# A nanobody against a DUF2958 protein from Anaerolineae

A tyrosine on one of the target's strands lies at the heart of this site, with the nanobody's framework, CDR2 and CDR3 gathered around it. The target is a DUF2958 domain-containing protein from Anaerolineae, possibly just one domain of it. Every structure and outcome here is computed, and none has been tested experimentally.

Target: MDMLAQVKFFTPDSNWTWYATKFDGQDIFFGLVAGLEVELGYFSLSELQEVRGPWGLPIERDLHFEPQTLRVLIKKHKHERLRQISCSKLKMK

Starting nanobody: QVQLQESGGGLVQPGGSLRLSCAASGSIDSINVMGWYRQVPGKERELVATISSYGRTFFADSARGRFTISRGNAKNTVYLQMNNLKPEDTAVYYCWSVGIDDGYWETWGQGTQVTVSS

Folding the sequences together gives this model.
């Protein structure tokens, strides 16, 4: 039985995304971090609030996010990264 | 199935250091995150630190700045370096691991005692 991500945060000016399945009621989430790699882990609400992207924009919560399993989200983000690598190789030719 | 075995606990004076080790066996390719919790008798286990299979770390406030976490050359071993130890760090330290390949799973080691006392 896969865990369900209820909340999504993202960088509006880059490609980082955080999905949360658990929250301690204060500061600490558990879920999926889709950044340089796609990985499970803990992350902090207060640290997310301090993040700024390359154009200085803060992290946003995706208010349109419908809950989804971590398994589906992991597959989605890993597939997207593989597709980006393939596109880069085509541009080099 | 993953099994975890901790080692490295013991008695140390305040200000001292200890290095904990956790060795995983079994279905180790399925591991996404490993880390450490600790438990003081009568209290719930609390997060100390975690490390992902790609090396991303997370630390609870009580550990940040004093502890470091690392993986061994093989993906099945994790180390917790604890520096500047305080009496408040006295606890049983548990290795912890999670994965998601065939659904979410988590597993725990048996624990190793760390005692910080003068």
């Amino acid at each position: 039985m896969d865990m369900l991500a209820q909340v999504k945060f993202f960088t509006p000016d880059s490609n980082w995304t955080w999905y949360a399945t658990k929250f301690d009621g204060q500061d600490i989430f558990f879920g999926l971090v889709a950044g340089l790699e796609v990985e499970l882990g803990y992350f902090s609400l207060s640290e997310l609030q301090e993040v700024r992207g390359p154009w200085g924009l803060p992290i946003e919560r995706d208010l349109h996010f419908e809950p989804q399993t971590l398994r589906v989200l992991i597959k989605k983000h890993k597939h997207e990264r593989l597709r980006q690598i393939s596109c880069s190789k085509l541009k080099m030719k | 199935q993953v099994q975890l075995q901790e080692s490295g606990g013991g008695l140390v004076q305040p200000g001292g250091s200890l290095r904990l080790s956790c060795a995983a066996s079994g279905s180790i390719d399925s591991i996404n995150v490993m880390g450490w919790y600790r438990q003081v008798p009568g209290k719930e286990r609390e997060l100390v630190a975690t490390i992902s299979s790609y090396g991303r770390t997370f630390f609870a406030d009580s550990a940040r700045g004093r502890f470091t976490i690392s993986r061994g050359n093989a993906k099945n071993t994790v180390y917790l370096q604890m520096n500047n130890l305080k009496p408040e760090d006295t606890a049983v330290y548990y290795c912890w691991s999670v994965g998601i390949d065939d659904g979410y799973w988590e597993t725990w080691g048996q624990g190793t005692q760390v005692t910080v006392s003068s």

Numbering runs sequentially along each chain, without an antibody scheme. That tyrosine is target Y42, which hydrogen-bonds to binder Y37 and lies against binder L47, T50, F58 and W96. Each mutant is built on and compared with the reference, the best design so far.

## 1. F58I and G103Y

F58 in CDR2 covers target I28, Y42, F43 and S44, while G103 in CDR3 grazes target M1, D2 and R71. These substitutions likely make a much looser binder. No reliable complex emerges; the lost ring or the added bulk could be responsible.

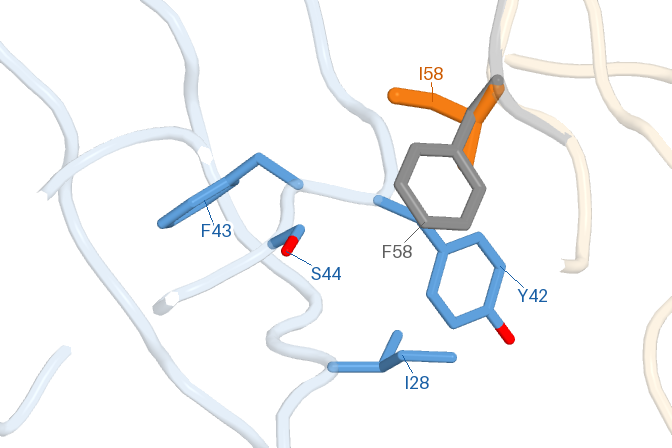
F58I laid onto the earlier pose near target I28, Y42, F43 and S44, with the old side chain gray, the new orange and target residues blue. Here and below, any dashes link polar atoms that lie close in one sampled model; the description keeps to bonds found in a majority of the models.

## 2. I100E and Y104M

In CDR3, I100 rests on target L40, L70 and I74, and Y104 on target M3 and F30. Adding these substitutions should leave binding about the same. E100 keeps I74 and pairs with target K78, while M104 shifts to target L40, R71 and I74. The gains may offset losses elsewhere, including the salt bridge from binder R64 to target E47. The reference stands.

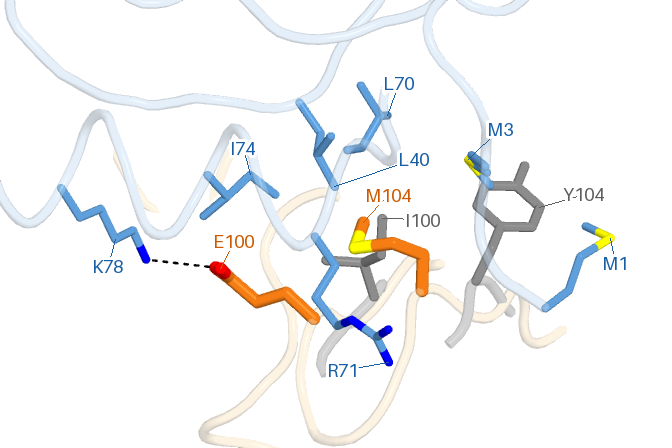
I100E and Y104M with target M3, L40, L70, R71, I74 and K78.

## 3. N32I and D102E

N32 in CDR1 touches target L40, and D102 in CDR3 brushes target R71. With both substitutions, the nanobody becomes a much weaker binder in the prediction. Its placement is uncertain, and the contacts do not explain why.

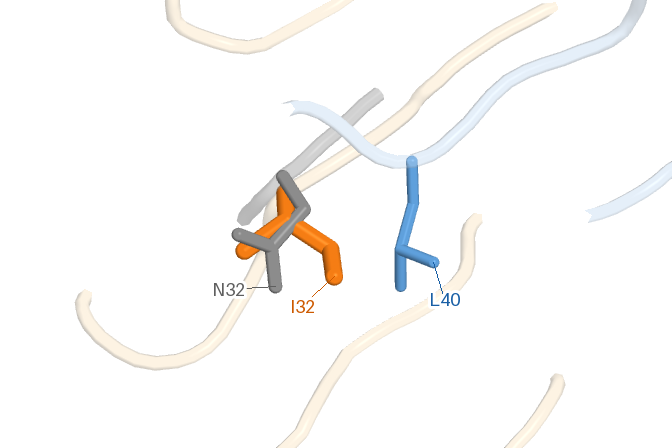
N32I beside target L40.

## 4. N32W and D102W

The same residues, next to target L40 and R71, now become tryptophans. This likely loosens binding greatly. Again there is no dependable complex, perhaps because the large rings cannot be accommodated.

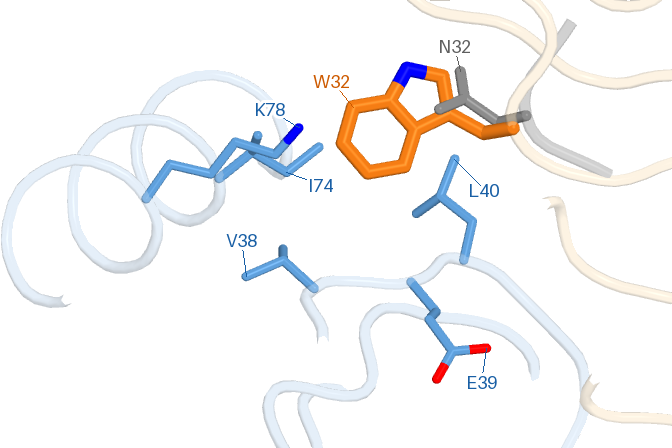
N32W with target V38, E39, L40, I74 and K78.

## 5. Y54F and D101Y

Y54 in CDR2 leans on target E37 and E39, and D101 in CDR3 skims target R71. The pair should weaken binding. The model cannot settle on an orientation; losing an acid near the target's basic helix is one possible cause.

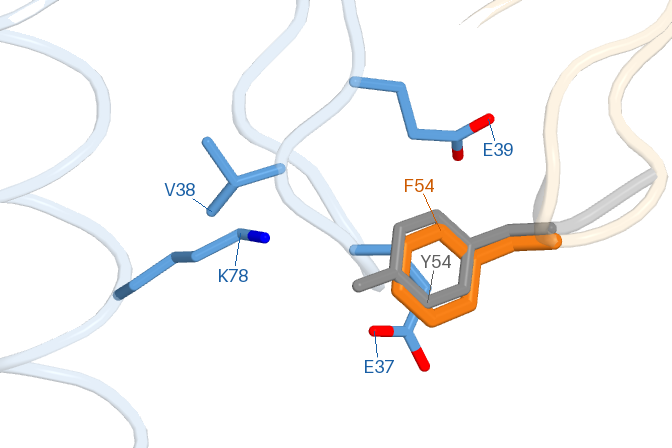
Y54F with target E37, V38, E39 and K78.

## 6. F58Q and Y104I

F58 covers the target patch around Y42, and Y104 meets target M3 and F30. Once both are replaced, predicted binding becomes far weaker. No convincing complex forms. Both rings are gone, but methionine was tolerated at 104, so I suspect F58Q more.

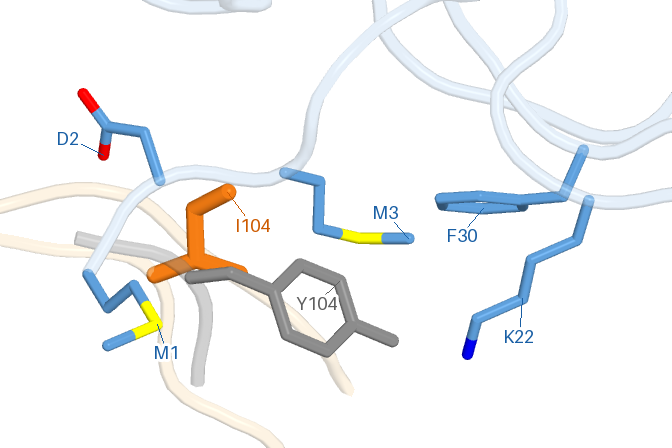
Y104I laid onto the earlier pose near target M1, M3, K22 and F30.

## 7. Y54A and D101K

Y54 gives up the ring lying against target E37 and E39, and D101 reverses its charge beside target R71. These substitutions likely make a looser binder. The docking is unreliable. As in mutant 5, the acid at 101 is lost, and lysine could be repelled by target R71 and K78.

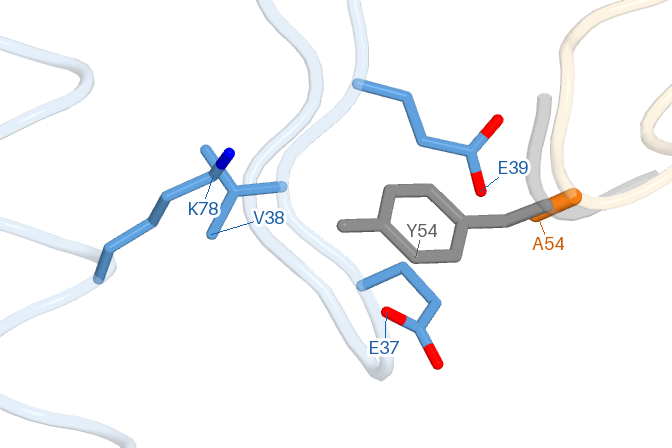
Y54A with target E37, V38, E39 and K78.

## 8. D101E and D102E

Both aspartates only graze target R71, and each gains a methylene. Adding these substitutions should tighten binding. E101 now lies against target I74 and forms a salt bridge with K78, while E102 finds no lasting partner. Extra reach at 101 is the plausible explanation, though it is not tested alone. Tolerance of E102 here also points toward N32I as the trouble in mutant 3. This becomes the reference.

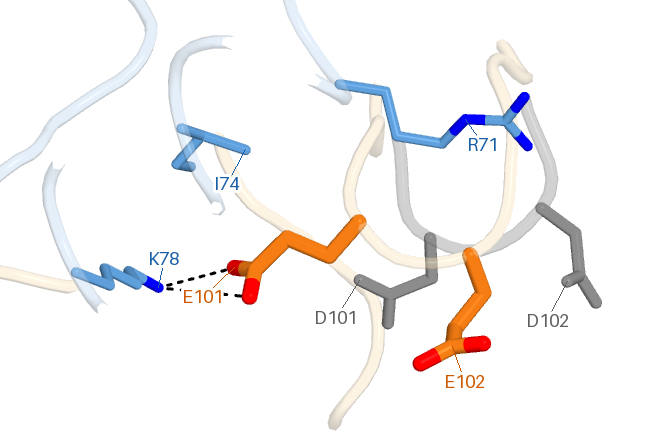
D101E and D102E with target R71, I74 and K78.

## 9. V98A and G99A

In CDR3, V98 now contacts target L40, while G99 has no consistent partner. With two alanines, the nanobody becomes a tighter binder in the model. Both only brush L40, but binder I31 gains target V38, I74 and K78, as binder N32 leaves L40 and E101 leaves I74. The loops may be settling into a better fit. The reference takes both alanines.

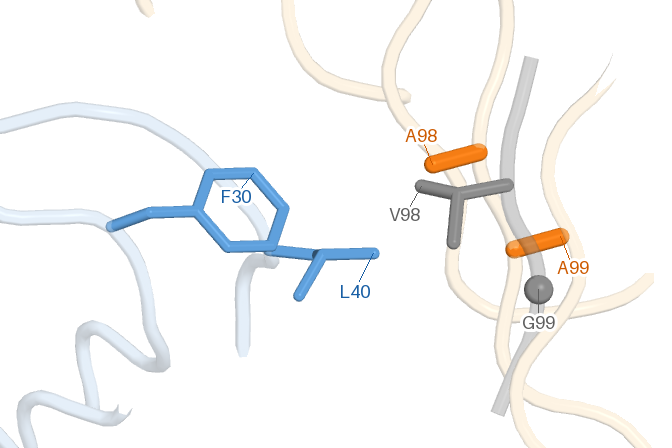
V98A and G99A with target F30 and L40.

## 10. I100H and Y104R

I100 sits against target L70 and I74. Y104 contacts target M3 and F30, and its backbone hydrogen-bonds to that of target M1. These substitutions likely make a much looser binder. No trustworthy complex results. Since glutamate and methionine were tolerated here, the problem may be placing basic or ionizable rings and chains near target R71, more than losing the original residues.

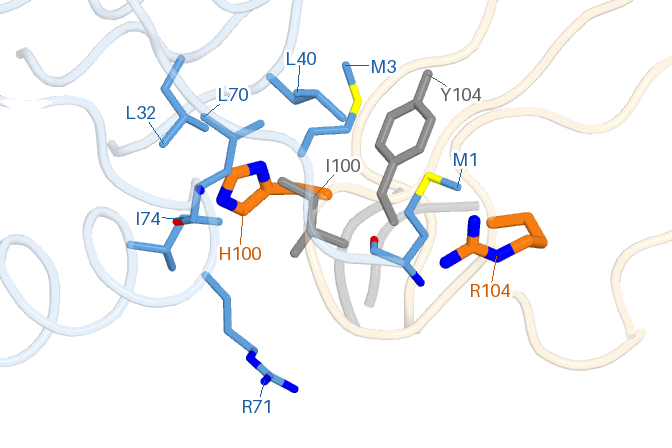
I100H and Y104R laid onto the earlier pose near target M3, L40, L70, R71 and I74.

## 11. R56Y and Y104M

R56 in CDR2 forms a salt bridge with target E39 and hydrogen-bonds to the target's Y42 backbone; Y104 adjoins target M1, M3 and F30. This pair should weaken binding severely. The nanobody has no well-defined position. M104 was tolerated in another background, so losing arginine's charge and hydrogen bond is the likelier cause.

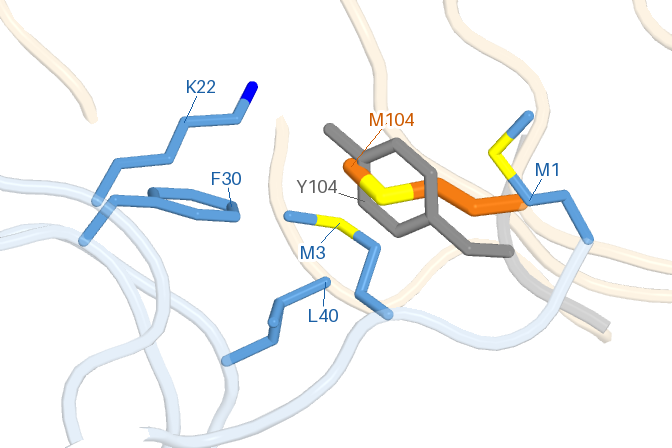
Y104M laid onto the earlier pose near target M1, M3, K22, F30 and L40.

## 12. F58W and Y104T

F58 lies across target I28, Y42 and F43, and Y104 against target M3 and F30. Once both are substituted, the expected binding becomes far weaker. The modelled complex is unreliable. Tryptophan may be too large at 58, or threonine too short at 104.

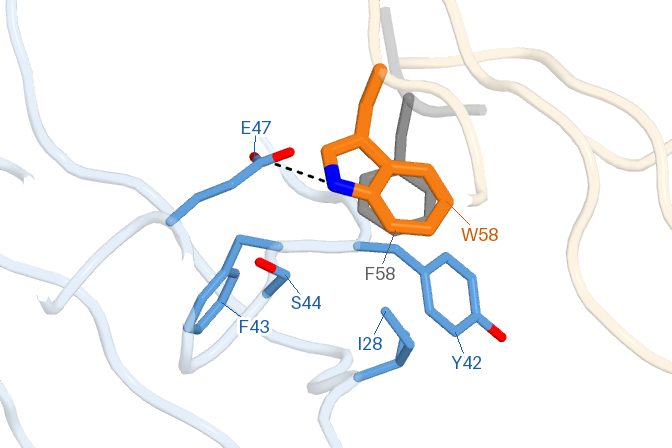
F58W with target I28, Y42, F43, S44 and E47.

## 13. I31T and R56H

I31 in CDR1 spans target V38, E39, I74 and K78, while R56 links target E39 and the Y42 backbone. These substitutions likely loosen binding. T31 retains only I74, and H56 hydrogen-bonds to E39 but loses the salt bridge and backbone bond. A new hydrogen bond from binder S30 to target K78 apparently cannot compensate.

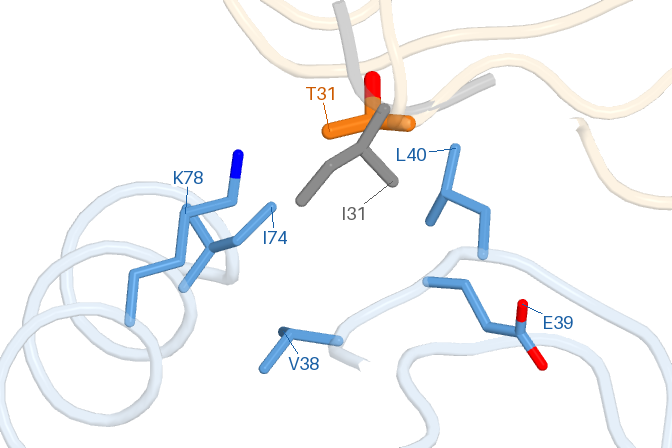
I31T with target V38, E39, L40, I74 and K78.

## 14. V33T and T50G

Binder V33 in CDR1 nestles against target F30 and L40, and T50 in CDR2 supports target Y42. Adding these substitutions should make binding much weaker. No credible complex appears. A hydroxyl on a hydrophobic patch and a gap beside Y42 could each be costly.

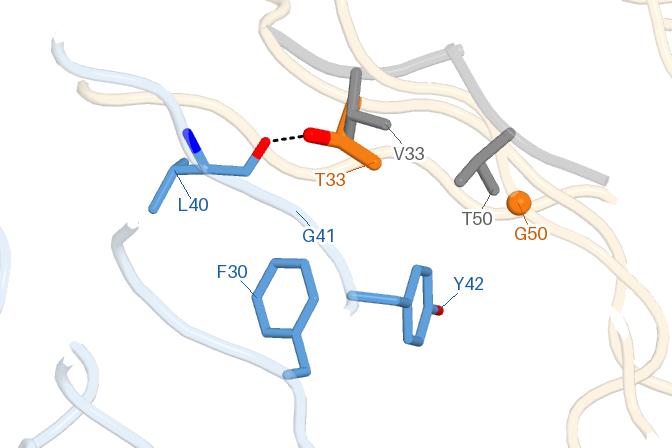
V33T and T50G with target F30, L40, G41 and Y42.

## 15. Y54G and G103T

Y54 rests on target E37 and E39, and G103 skims target M1 and D2. With both substitutions, the nanobody becomes a tighter binder in the prediction. G54 just grazes E39 and T103 grazes M1, while binder Y104 gains target L40. These light contacts explain little, but the ring at 54 appears dispensable, strengthening the case against the 101 substitutions in mutants 5 and 7. This is the new reference.

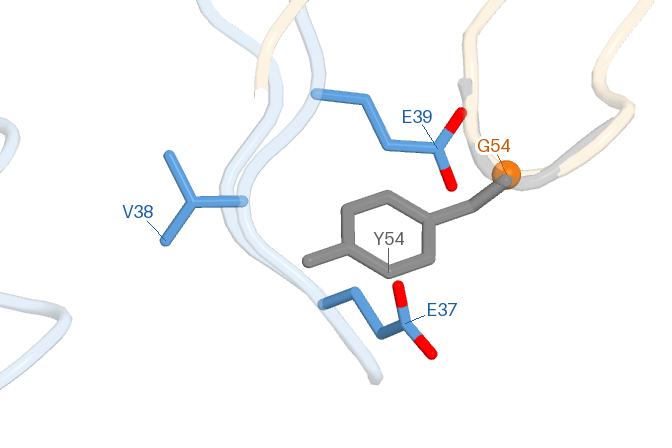
Y54G with target E37, V38 and E39.

## 16. I31N and S52T

I31 contacts target V38, E39 and I74, and S52 in CDR2 hydrogen-bonds to target E39. The pair likely makes a looser binder. T52 preserves that bond, but N31 only brushes target V38, L40 and K78. Binder V33 also loses target F30, and binder E106 its salt bridge with target K22. As in mutant 13, a polar residue at 31 seems to cost hydrophobic contact.

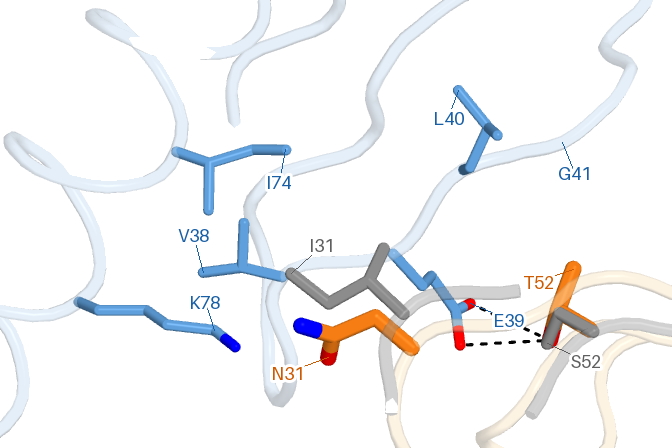
I31N and S52T with target V38, E39, L40, I74 and K78.

## 17. S52R and F58S

S52 bonds to target E39, and F58 covers target I28, Y42, F43 and S44. These substitutions should weaken binding greatly. The model finds no reliable arrangement. Arginine may crowd the space by E39, while serine cannot replace the ring's broad surface.

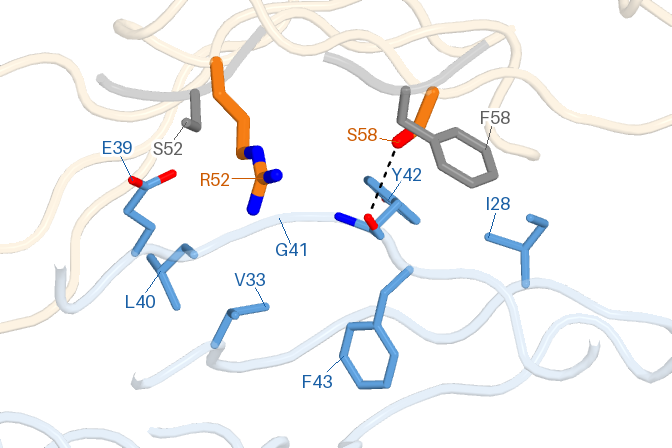
S52R and F58S with target I28, E39, Y42 and F43.

## What the target wants

The best design is mutant 15, carrying Y54G, V98A, G99A, D101E, D102E and G103T. It is predicted to bind far better than the start, with a moderately confident interface.

Final nanobody: QVQLQESGGGLVQPGGSLRLSCAASGSIDSINVMGWYRQVPGKERELVATISSGGRTFFADSARGRFTISRGNAKNTVYLQMNNLKPEDTAVYYCWSAAIEETYWETWGQGTQVTVSS

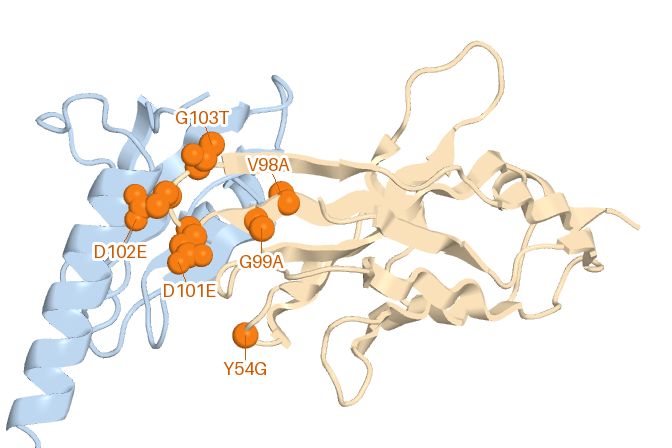
The final complex, with the target pale blue, the binder pale orange and side chains that differ from the start as orange spheres.

The predictions favor keeping binder Y37, L47, T50, F58 and W96 around target Y42. Every mutant replacing F58 fares much worse, though each carries a second substitution. Target E39 appears to want a small hydroxyl residue at binder 52 and arginine at 56, which also reaches the Y42 backbone.

Hydrophobic side chains are favored at binder 31, between target V38 and I74, and at 33 and 104, against target F30 and L40. Binder I100 covers target L70 and I74, although glutamate is tolerated alongside M104. Binder R64 and E106 add salt bridges to target E47 and K22.

The models also favor small residues at binder 54, 98 and 99, and glutamates at 101 and 102 near the basic helix, although the E101 bridge to target K78 is not among the final design's main contacts. They argue against positive charge in this part of CDR3, polar residues at 31 and bulky hydrophobic ones at 32.